Student: The target is bacterial L-threonylcarbamoyladenylate synthase: MSRRLSVTEAGDVLATGLVVALPTDTVYGLAAYWEDSRAVSTIFDLKQRPSDVALPVLVASPDQILETGAAWPEEADRLAKIFWPGALTIATPAPEELARRVGARSTVGWRQPANRATLDLLARSGPLAVTSANRHGEAPARSAEEVLEIFAGTSLAGVLDGGRCGGQVSTVIELVGAEWRVRRVGGVPPELIEEILGPPLDETPAR

The starting nanobody is: DVQLVESGGGLVQPGGSLRLSCAASESLFGNNVMAWYRQGPGEQRELVAVIMNGDLLWYADSVKGRFTISRDNAKNMVYLLMSNLRPEDTAVYYCNRLGEEPWGQGTQVTVSS

The predicted pose of the binder on its target:
Amino acid sequence: MSRRLSVTEAGDVLATGLVVALPTDTVYGLAAYWEDSRAVSTIFDLKQRPSDVALPVLVASPDQILETGAAWPEEADRLAKIFWPGALTIATPAPEELARRVGARSTVGWRQPANRATLDLLARSGPLAVTSANRHGEAPARSAEEVLEIFAGTSLAGVLDGGRCGGQVSTVIELVGAEWRVRRVGGVPPELIEEILGPPLDETPAR
Amino acid sequence: DVQLVESGGGLVQPGGSLRLSCAASESLFGNNVMAWYRQGPGEQRELVAVIMNGDLLWYADSVKGRFTISRDNAKNMVYLLMSNLRPEDTAVYYCNRLGEEPWGQGTQVTVSS
């Protein structure tokens, strides 16, 4: 049932509306084709969490974001040219219907992950809704073996094995036009983003 | 596959200078943001200097004006020129891509009279 998949096999499984696990530069994630609302719903069932938590969307490149109709201002493109692939999630306004499919209200978080296997998959599949591979309240999986153990006997179709993950979680910013704010501090210090875009809006996260 | 090798550390008197070197691999997915971190005894690793695309630079307040990060893209080298060194600069220095694992072994800098 749950097994290791090649990039080609993972793409085929995703195309049938099933969920696969995949590596990133941070932790393993549960992935679904983001336009498939039933597949995205399965991610929430696997995690045993309410579906009101927004899922970020992983992309192979910014071109995939542009194809969705989401806003991709010059400021987002400047950040991506510097920090992607890598641990920065950039949330931008997206069409309301697509935002709702991943549990978001108005902005969707985008990231190009620094993992070769996952980038190869994203190039085949297009954007994927992805969240950490863990059950509610538990530590995320850092290897394919841990994924298979945690999700044994579930509807998870398989895992793309890209080795062990161990980087810092992504920094998350929200970028609307030229204005930005920090939602989470992770692998990219906000001070570096400030050097590029100028200071964020006054709503700085608490220390 | 760690492909970051730090060198150039040593013992130096207060007020002295050292130049650290880092050999970095081009296989890091084309992202060319490179950073220097340091870790003193019993301390957490801290970010010291960053060089970004277009040679945009960032420095921690504690080293601004005394340290200079630079790179030679033809050689895949990143450098940290440290001047006016103080005992507080004593640490193992690491180069890295914004805290990504694995870390190299680092190079020890000791500032002592």
């Amino acid at each position: 049932m749950s097994r290791r998949l090649s990039v080609t096999e993972a793409g085929d499984v995703l195309a049938t509306g099933l969920v696969v696990a995949l590596p990133t530069d941070t932790v393993y994630g549960l992935a679904a084709y983001w336009e498939d609302s039933r597949a995205v719903s399965t991610i929430f069932d696997l995690k045993q969490r309410p579906s009101d938590v927004a899922l970020p969307v992983l992309v192979a490149s910014p071109d995939q974001i542009l194809e969705t109709g989401a806003a991709w201002p010059e400021e987002a493109d400047r950040l991506a040219k510097i920090f992607w692939p890598g641990a920065l999630t950039i949330a931008t306004p997206a069409p309301e219907e697509l935002a709702r499919r991943v549990g978001a209200r108005s902005t969707v978080g985008w990231r190009q992950p620094a993992n070769r296997a996952t980038l190869d998959l994203l190039a085949r599949s297009g954007p994927l809704a992805v969240t950490s591979a863990n059950r509610h309240g538990e530590a995320p999986a850092r290897s394919a073996e841990e994924v298979l153990e945690i999700f044994a006997g579930t509807s998870l179709a398989g895992v793309l094995d890209g080795g062990r993950c161990g980087g810092q979680v992504s920094t998350v910013i929200e970028l609307v036009g030229a204005e930005w704010r920090v939602r989470r501090v992770g692998g990219v210090p906000p001070e570096l983003i400030e050097e590029i875009l100028g200071p964020p809006l006054d709503e700085t996260p608490a220390r | 596959d760690v492909q970051l090798v730090e060198s150039g550390g040593g013992l130096v008197q207060p007020g002295g200078s050292l130049r650290l070197s880092c050999a970095a691999s081009e296989s890091l997915f084309g992202n060319n943001v490179m950073a220097w971190y340091r870790q003193g005894p019993g301390e957490q690793r801290e970010l010291v200097a960053v060089i970004m695309n277009g040679d945009l630079l960032w420095y921690a307040d504690s080293v601004k004006g005394r340290f200079t990060i630079s790179r030679d893209n033809a050689k895949n080298m990143v450098y940290l020129l440290m001047s006016n060194l103080r005992p507080e600069d004593t640490a193992v220095y690491y180069c890295n891509r914004l805290g990504e694992e694995p870390w190299g072994q680092g190079t020890q800098v000791t500032v002592s009279s």

Tutor: Every structure and outcome here comes from computation, not from a laboratory measurement.

Student: Numbering each chain sequentially, what does F29L in the binder's CDR1 do?

Tutor: Predicted binding is greatly reduced. F29 lies against target P85, A114, N115, R116 and L119, and the leucine mutant has no reliable pose. Leucine keeps the hydrophobic character but probably cannot cover this patch as a flat ring does.

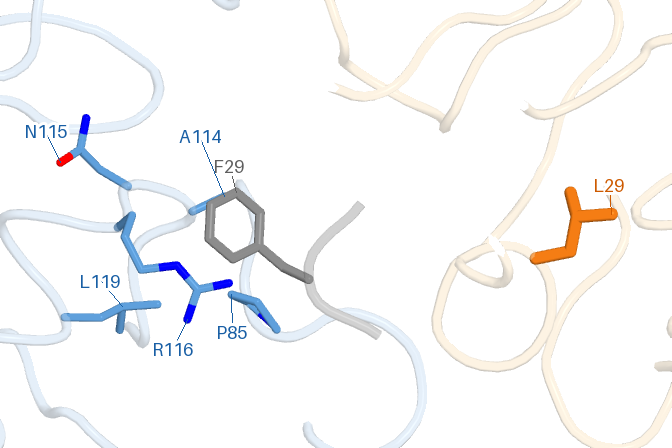
F29L beside target P85, A114, N115, R116 and L119, with the old side chain gray, the new one orange and target residues blue. Throughout, dashed lines are the polar contacts of just the one model drawn; the discussion ignores those that don't recur across predictions.

Student: And F29G?

Tutor: It is computed to be strongly unfavorable. Glycine leaves no side chain for that patch and may also loosen the loop. The binder's placement becomes uncertain.

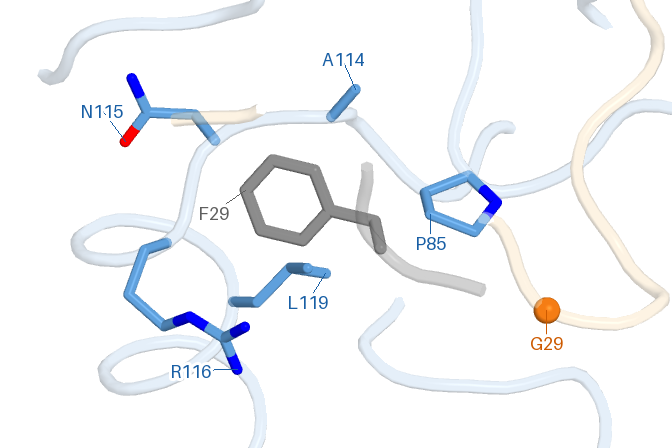
F29G near target P85, A114, N115, R116 and L119.

Student: What about L56W in CDR2 with L98T in CDR3?

Tutor: Predicted binding falls sharply. In the starting design, L56 meets target I82, while L98 meets target F83 and L192. The mutant cannot be placed reliably; added bulk at 56, lost hydrophobic surface at 98, or both could be responsible.

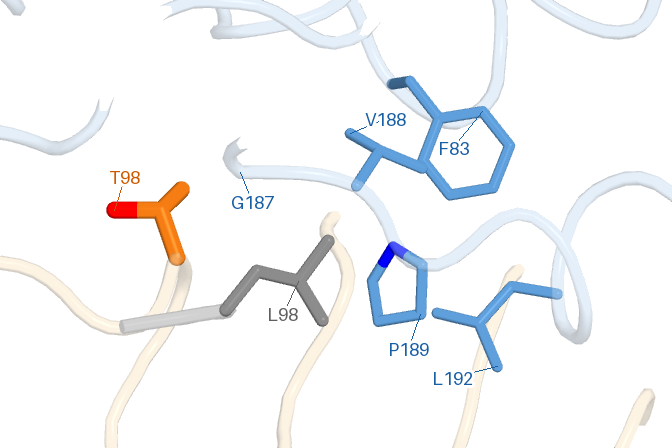
L98T with target F83, G187, V188, P189 and L192.

Student: How do F29W and N31W fare together in CDR1?

Tutor: The pair is computed to be highly unfavorable. It enlarges the ring at 29 and replaces an asparagine that only grazes target W84 and P85. No convincing pose remains. Two tryptophans may crowd this surface, though their effects cannot be separated.

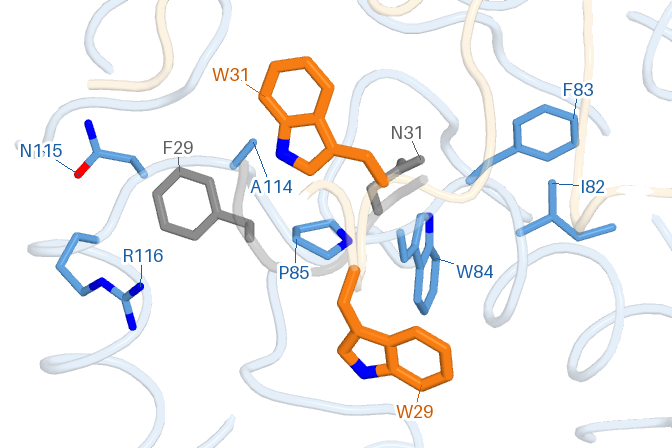
F29W and N31W near target W84, P85, A114, N115 and R116.

Student: What does L56Q do alone?

Tutor: Predicted binding is much reduced. Leucine rests on target I82, whereas the glutamine mutant has no dependable pose. A polar amide may be a poor neighbor for that hydrophobic side chain.

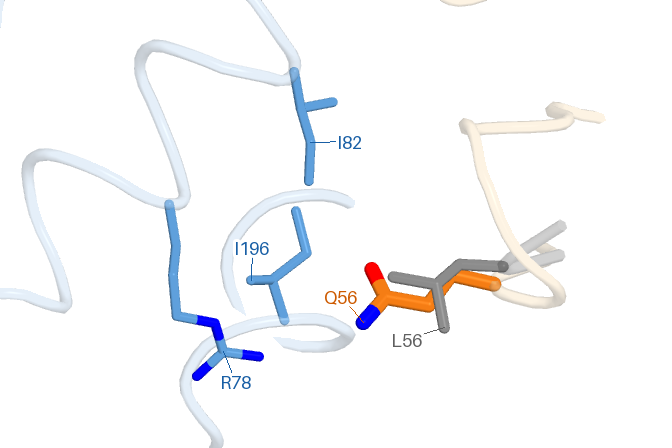
L56Q with target R78, I82 and I196.

Student: And V33A in CDR1?

Tutor: It is computed to be unfavorable. V33 contacts I82 and F83 on a target helix, and with alanine the pose is uncertain. A lone methyl group probably reaches them less well.

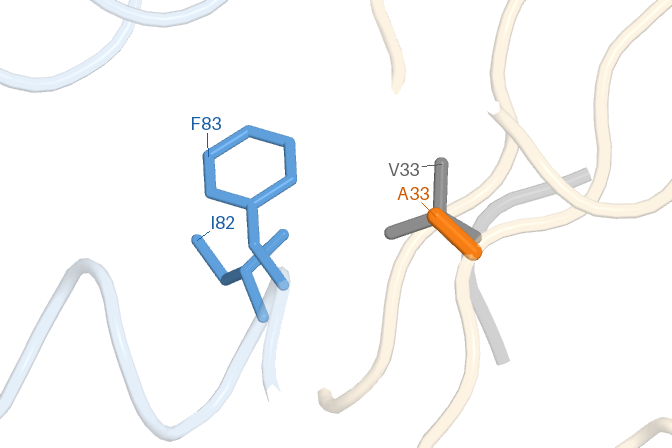
V33A beside target I82 and F83.

Student: What happens with G54L in CDR2?

Tutor: Predicted binding is improved, making this the best design so far. Glycine has no steady contact, while leucine brushes target K81 and I82. A backbone hydrogen bond also appears between binder E101 and target G166. Leucine's light touch hardly explains the gain alone, so a subtle adjustment of the interface may contribute. G54L is carried forward.

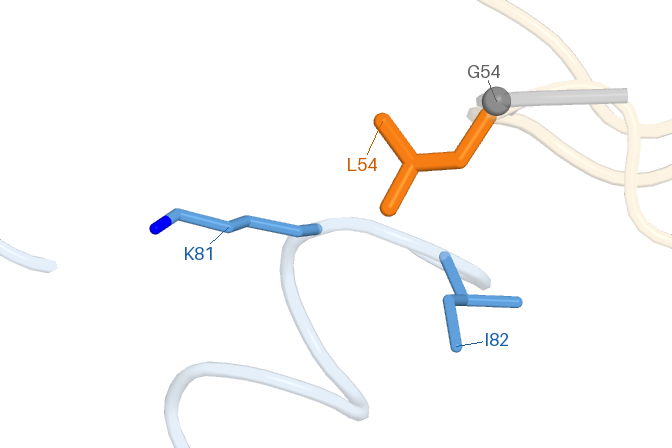
G54L beside target K81 and I82.

Student: On that background, what does G99N in CDR3 do?

Tutor: It greatly reduces predicted binding. G99 forms a backbone-to-backbone hydrogen bond with target Q168, and the mutant lacks a trustworthy pose. Asparagine could in principle make the same bond, so the contacts leave the cause open.

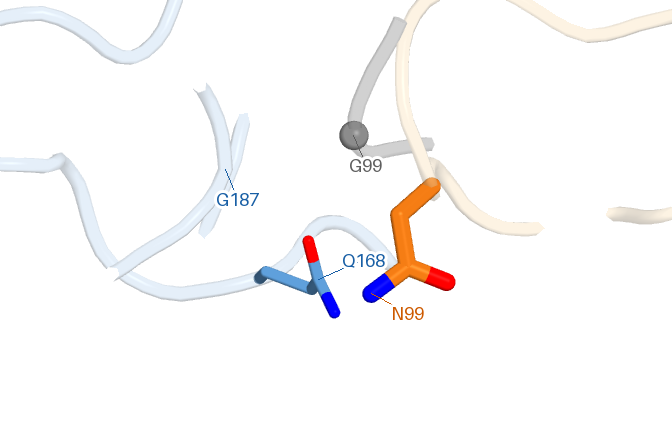
G99N near target Q168 and G187.

Student: And L98N?

Tutor: Predicted binding is essentially unchanged, and leucine stays. In the best design so far, L98 sits against target V188 and P189; asparagine only skims Q168 and G187. Binder G99 loses its bond to Q168, but binder N31 gains packing on target F83 and hydrogen bonds to the F83 and P85 backbone, which may compensate.

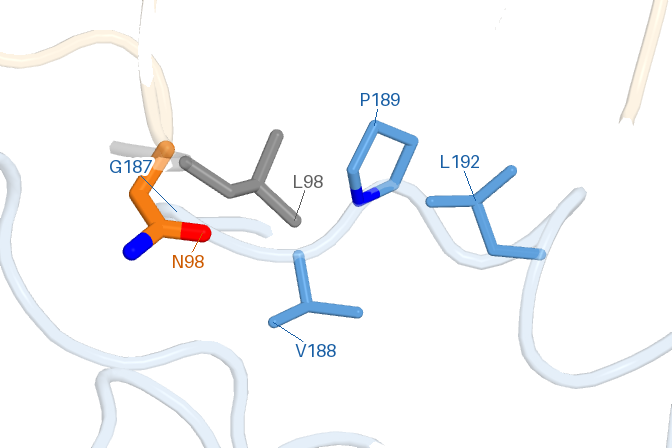
L98N with target G187, V188, P189 and L192.

Student: What about M52F with N53I in CDR2?

Tutor: Together they are computed to be very unfavorable. M52 lies on target I82 and F83, and N53 hydrogen-bonds to the backbone of target K81, I82 and W84. The mutant has no clear placement. Isoleucine's side chain cannot form hydrogen bonds, and phenylalanine is less adaptable than methionine, so either could be at fault.

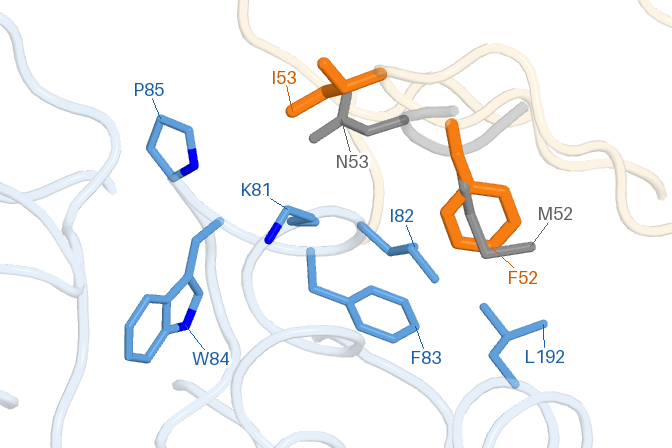
M52F and N53I near target K81, I82, F83, W84 and L192.

Student: How does N31G with L98W fare?

Tutor: Predicted binding is reduced. Position 31 still just grazes target P85, while W98 keeps target V188 and P189 and adds G187 and L192. However, binder V33 loses target F83, and G99 loses its bond to target Q168. The large ring may displace its neighbors, although glycine could also unsettle CDR1.

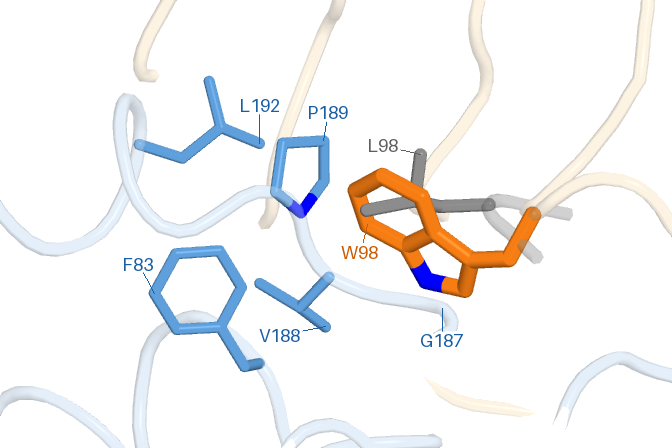
L98W with target F83, G187, V188, P189 and L192.

Student: And N32Y in CDR1?

Tutor: Predicted binding drops steeply. N32 has only slight contact with target A114, and the mutant yields no reliable pose. That contact does not explain the loss; tyrosine may lack room or alter the loop's shape.

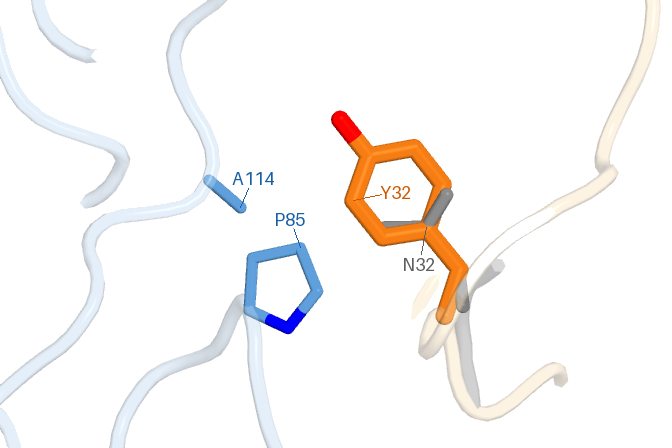
N32Y near target P85 and A114.

Student: What do L98A and G99A do together?

Tutor: They are computed to be unfavorable. Position 98 trades target V188 and P189 for G187, and position 99 rests against target Q168 instead of hydrogen-bonding to it. New contacts, binder L47 with target P189 and binder E100 with target G167, apparently do not make up the difference. Neither mutation can be singled out.

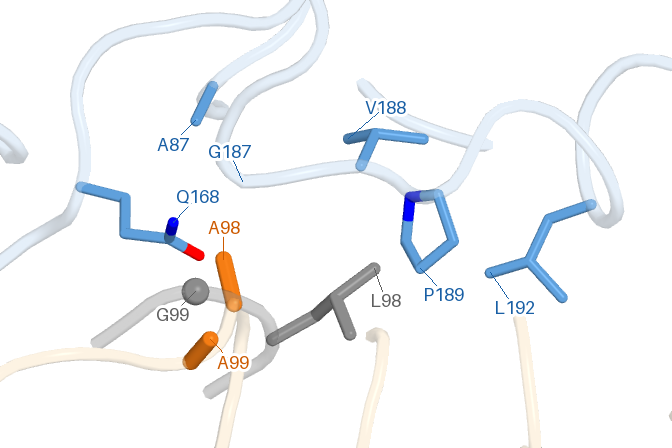
L98A and G99A with target Q168, G187, V188 and P189.

Student: What about M52Y?

Tutor: It reduces predicted binding. Tyrosine keeps target F83, gives up I82, reaches L192 and hydrogen-bonds to the G187 backbone. The pose shifts: binder L56 and W58 gain contacts, but V33, V50 and L98 lose target F83, L192 and V188, respectively. The new hydrogen bond seems not to repay the disturbed packing.

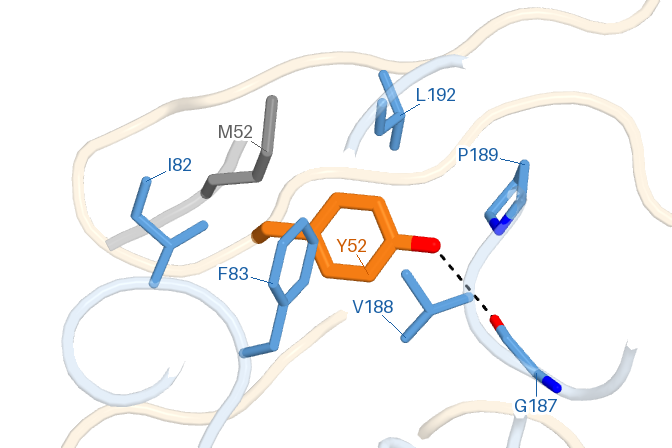
M52Y with target I82, F83, G187 and L192.

Student: And L56V with G99E?

Tutor: Predicted binding is greatly improved, and both mutations join the best design so far. Where L56 rests on target I82, valine lightly touches R78, I82, E195 and I196. E99 lies against target Q168, replacing glycine's backbone bond. Elsewhere, binder N31 gains hydrogen bonds to the backbone of target F83 and P85, and M52 reaches target L192. The binder may settle more snugly, but neither mutation is tested alone, so neither can take the credit.

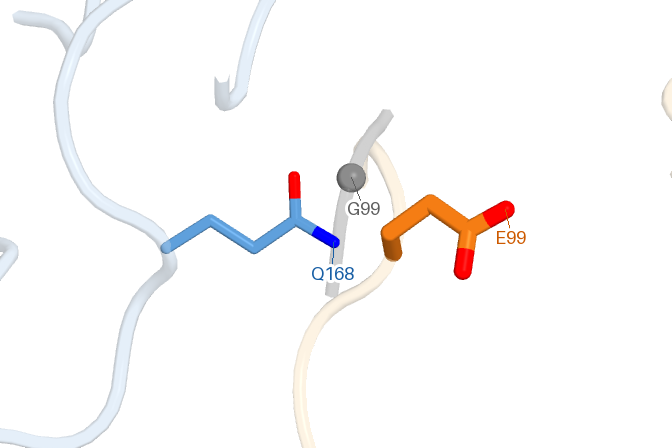
G99E beside target Q168.

Student: What does V33Y do from there?

Tutor: It is computed to be unfavorable. Tyrosine contacts target F83 as valine does, and binder V56 gains packing on target I82, but N31 loses its hydrogen bond to the F83 backbone. The larger ring may nudge CDR1 out of position.

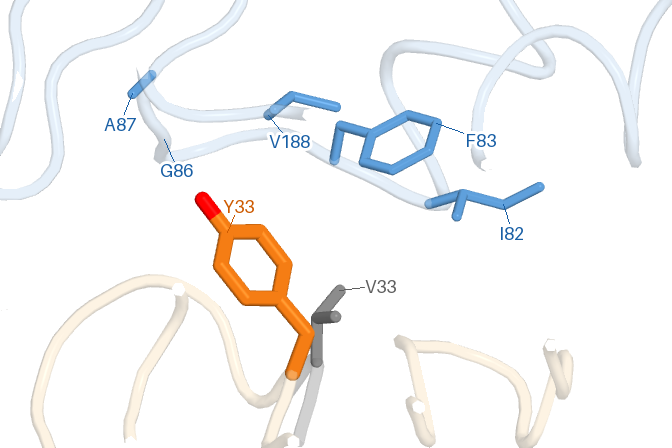
V33Y with target I82, F83, G86, A87 and V188.

Student: Which design is best overall?

Tutor: The one carrying G54L, L56V and G99E, with a confidently modelled interface and predicted binding far better than the start: DVQLVESGGGLVQPGGSLRLSCAASESLFGNNVMAWYRQGPGEQRELVAVIMNLDVLWYADSVKGRFTISRDNAKNMVYLLMSNLRPEDTAVYYCNRLEEEPWGQGTQVTVSS

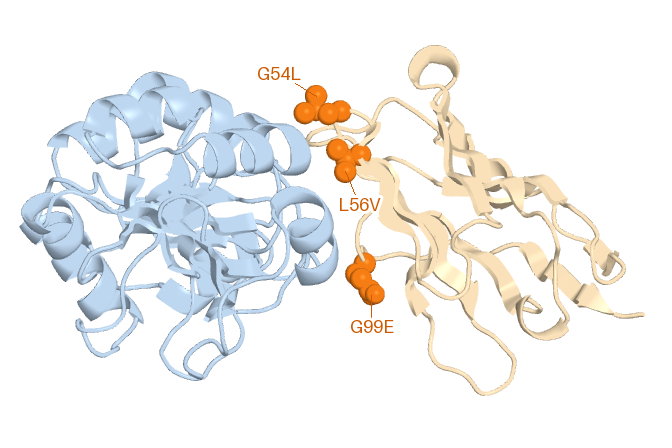
The final complex, with the target pale blue, the binder pale orange and the side chains from G54L, L56V and G99E as orange spheres.

Student: So what does this target want from a binder?

Tutor: The predictions favor hydrophobic cover over target I82, F83 and L192, supplied by binder V33, V50, M52, L54 and W58. Valine suits 33 better than alanine or tyrosine, flexible methionine suits 52 better than tyrosine, and leucine improves on glycine at 54. At 29, they favor phenylalanine against target A114, N115, R116 and L119.

The asparagines at binder 31 and 53 add hydrogen bonds to the target backbone between K81 and P85. Binder L98 covers target V188, P189 and L192, though asparagine is tolerated there in an earlier design. Compact valine at 56 and glutamate at 99 are favored as a pair.

The predictions argue against shrinking F29, placing glutamine at 56 or asparagine at 99, and adding aromatic bulk. Every mutant here with a new or larger aromatic ring fares worse, even when it gains contacts.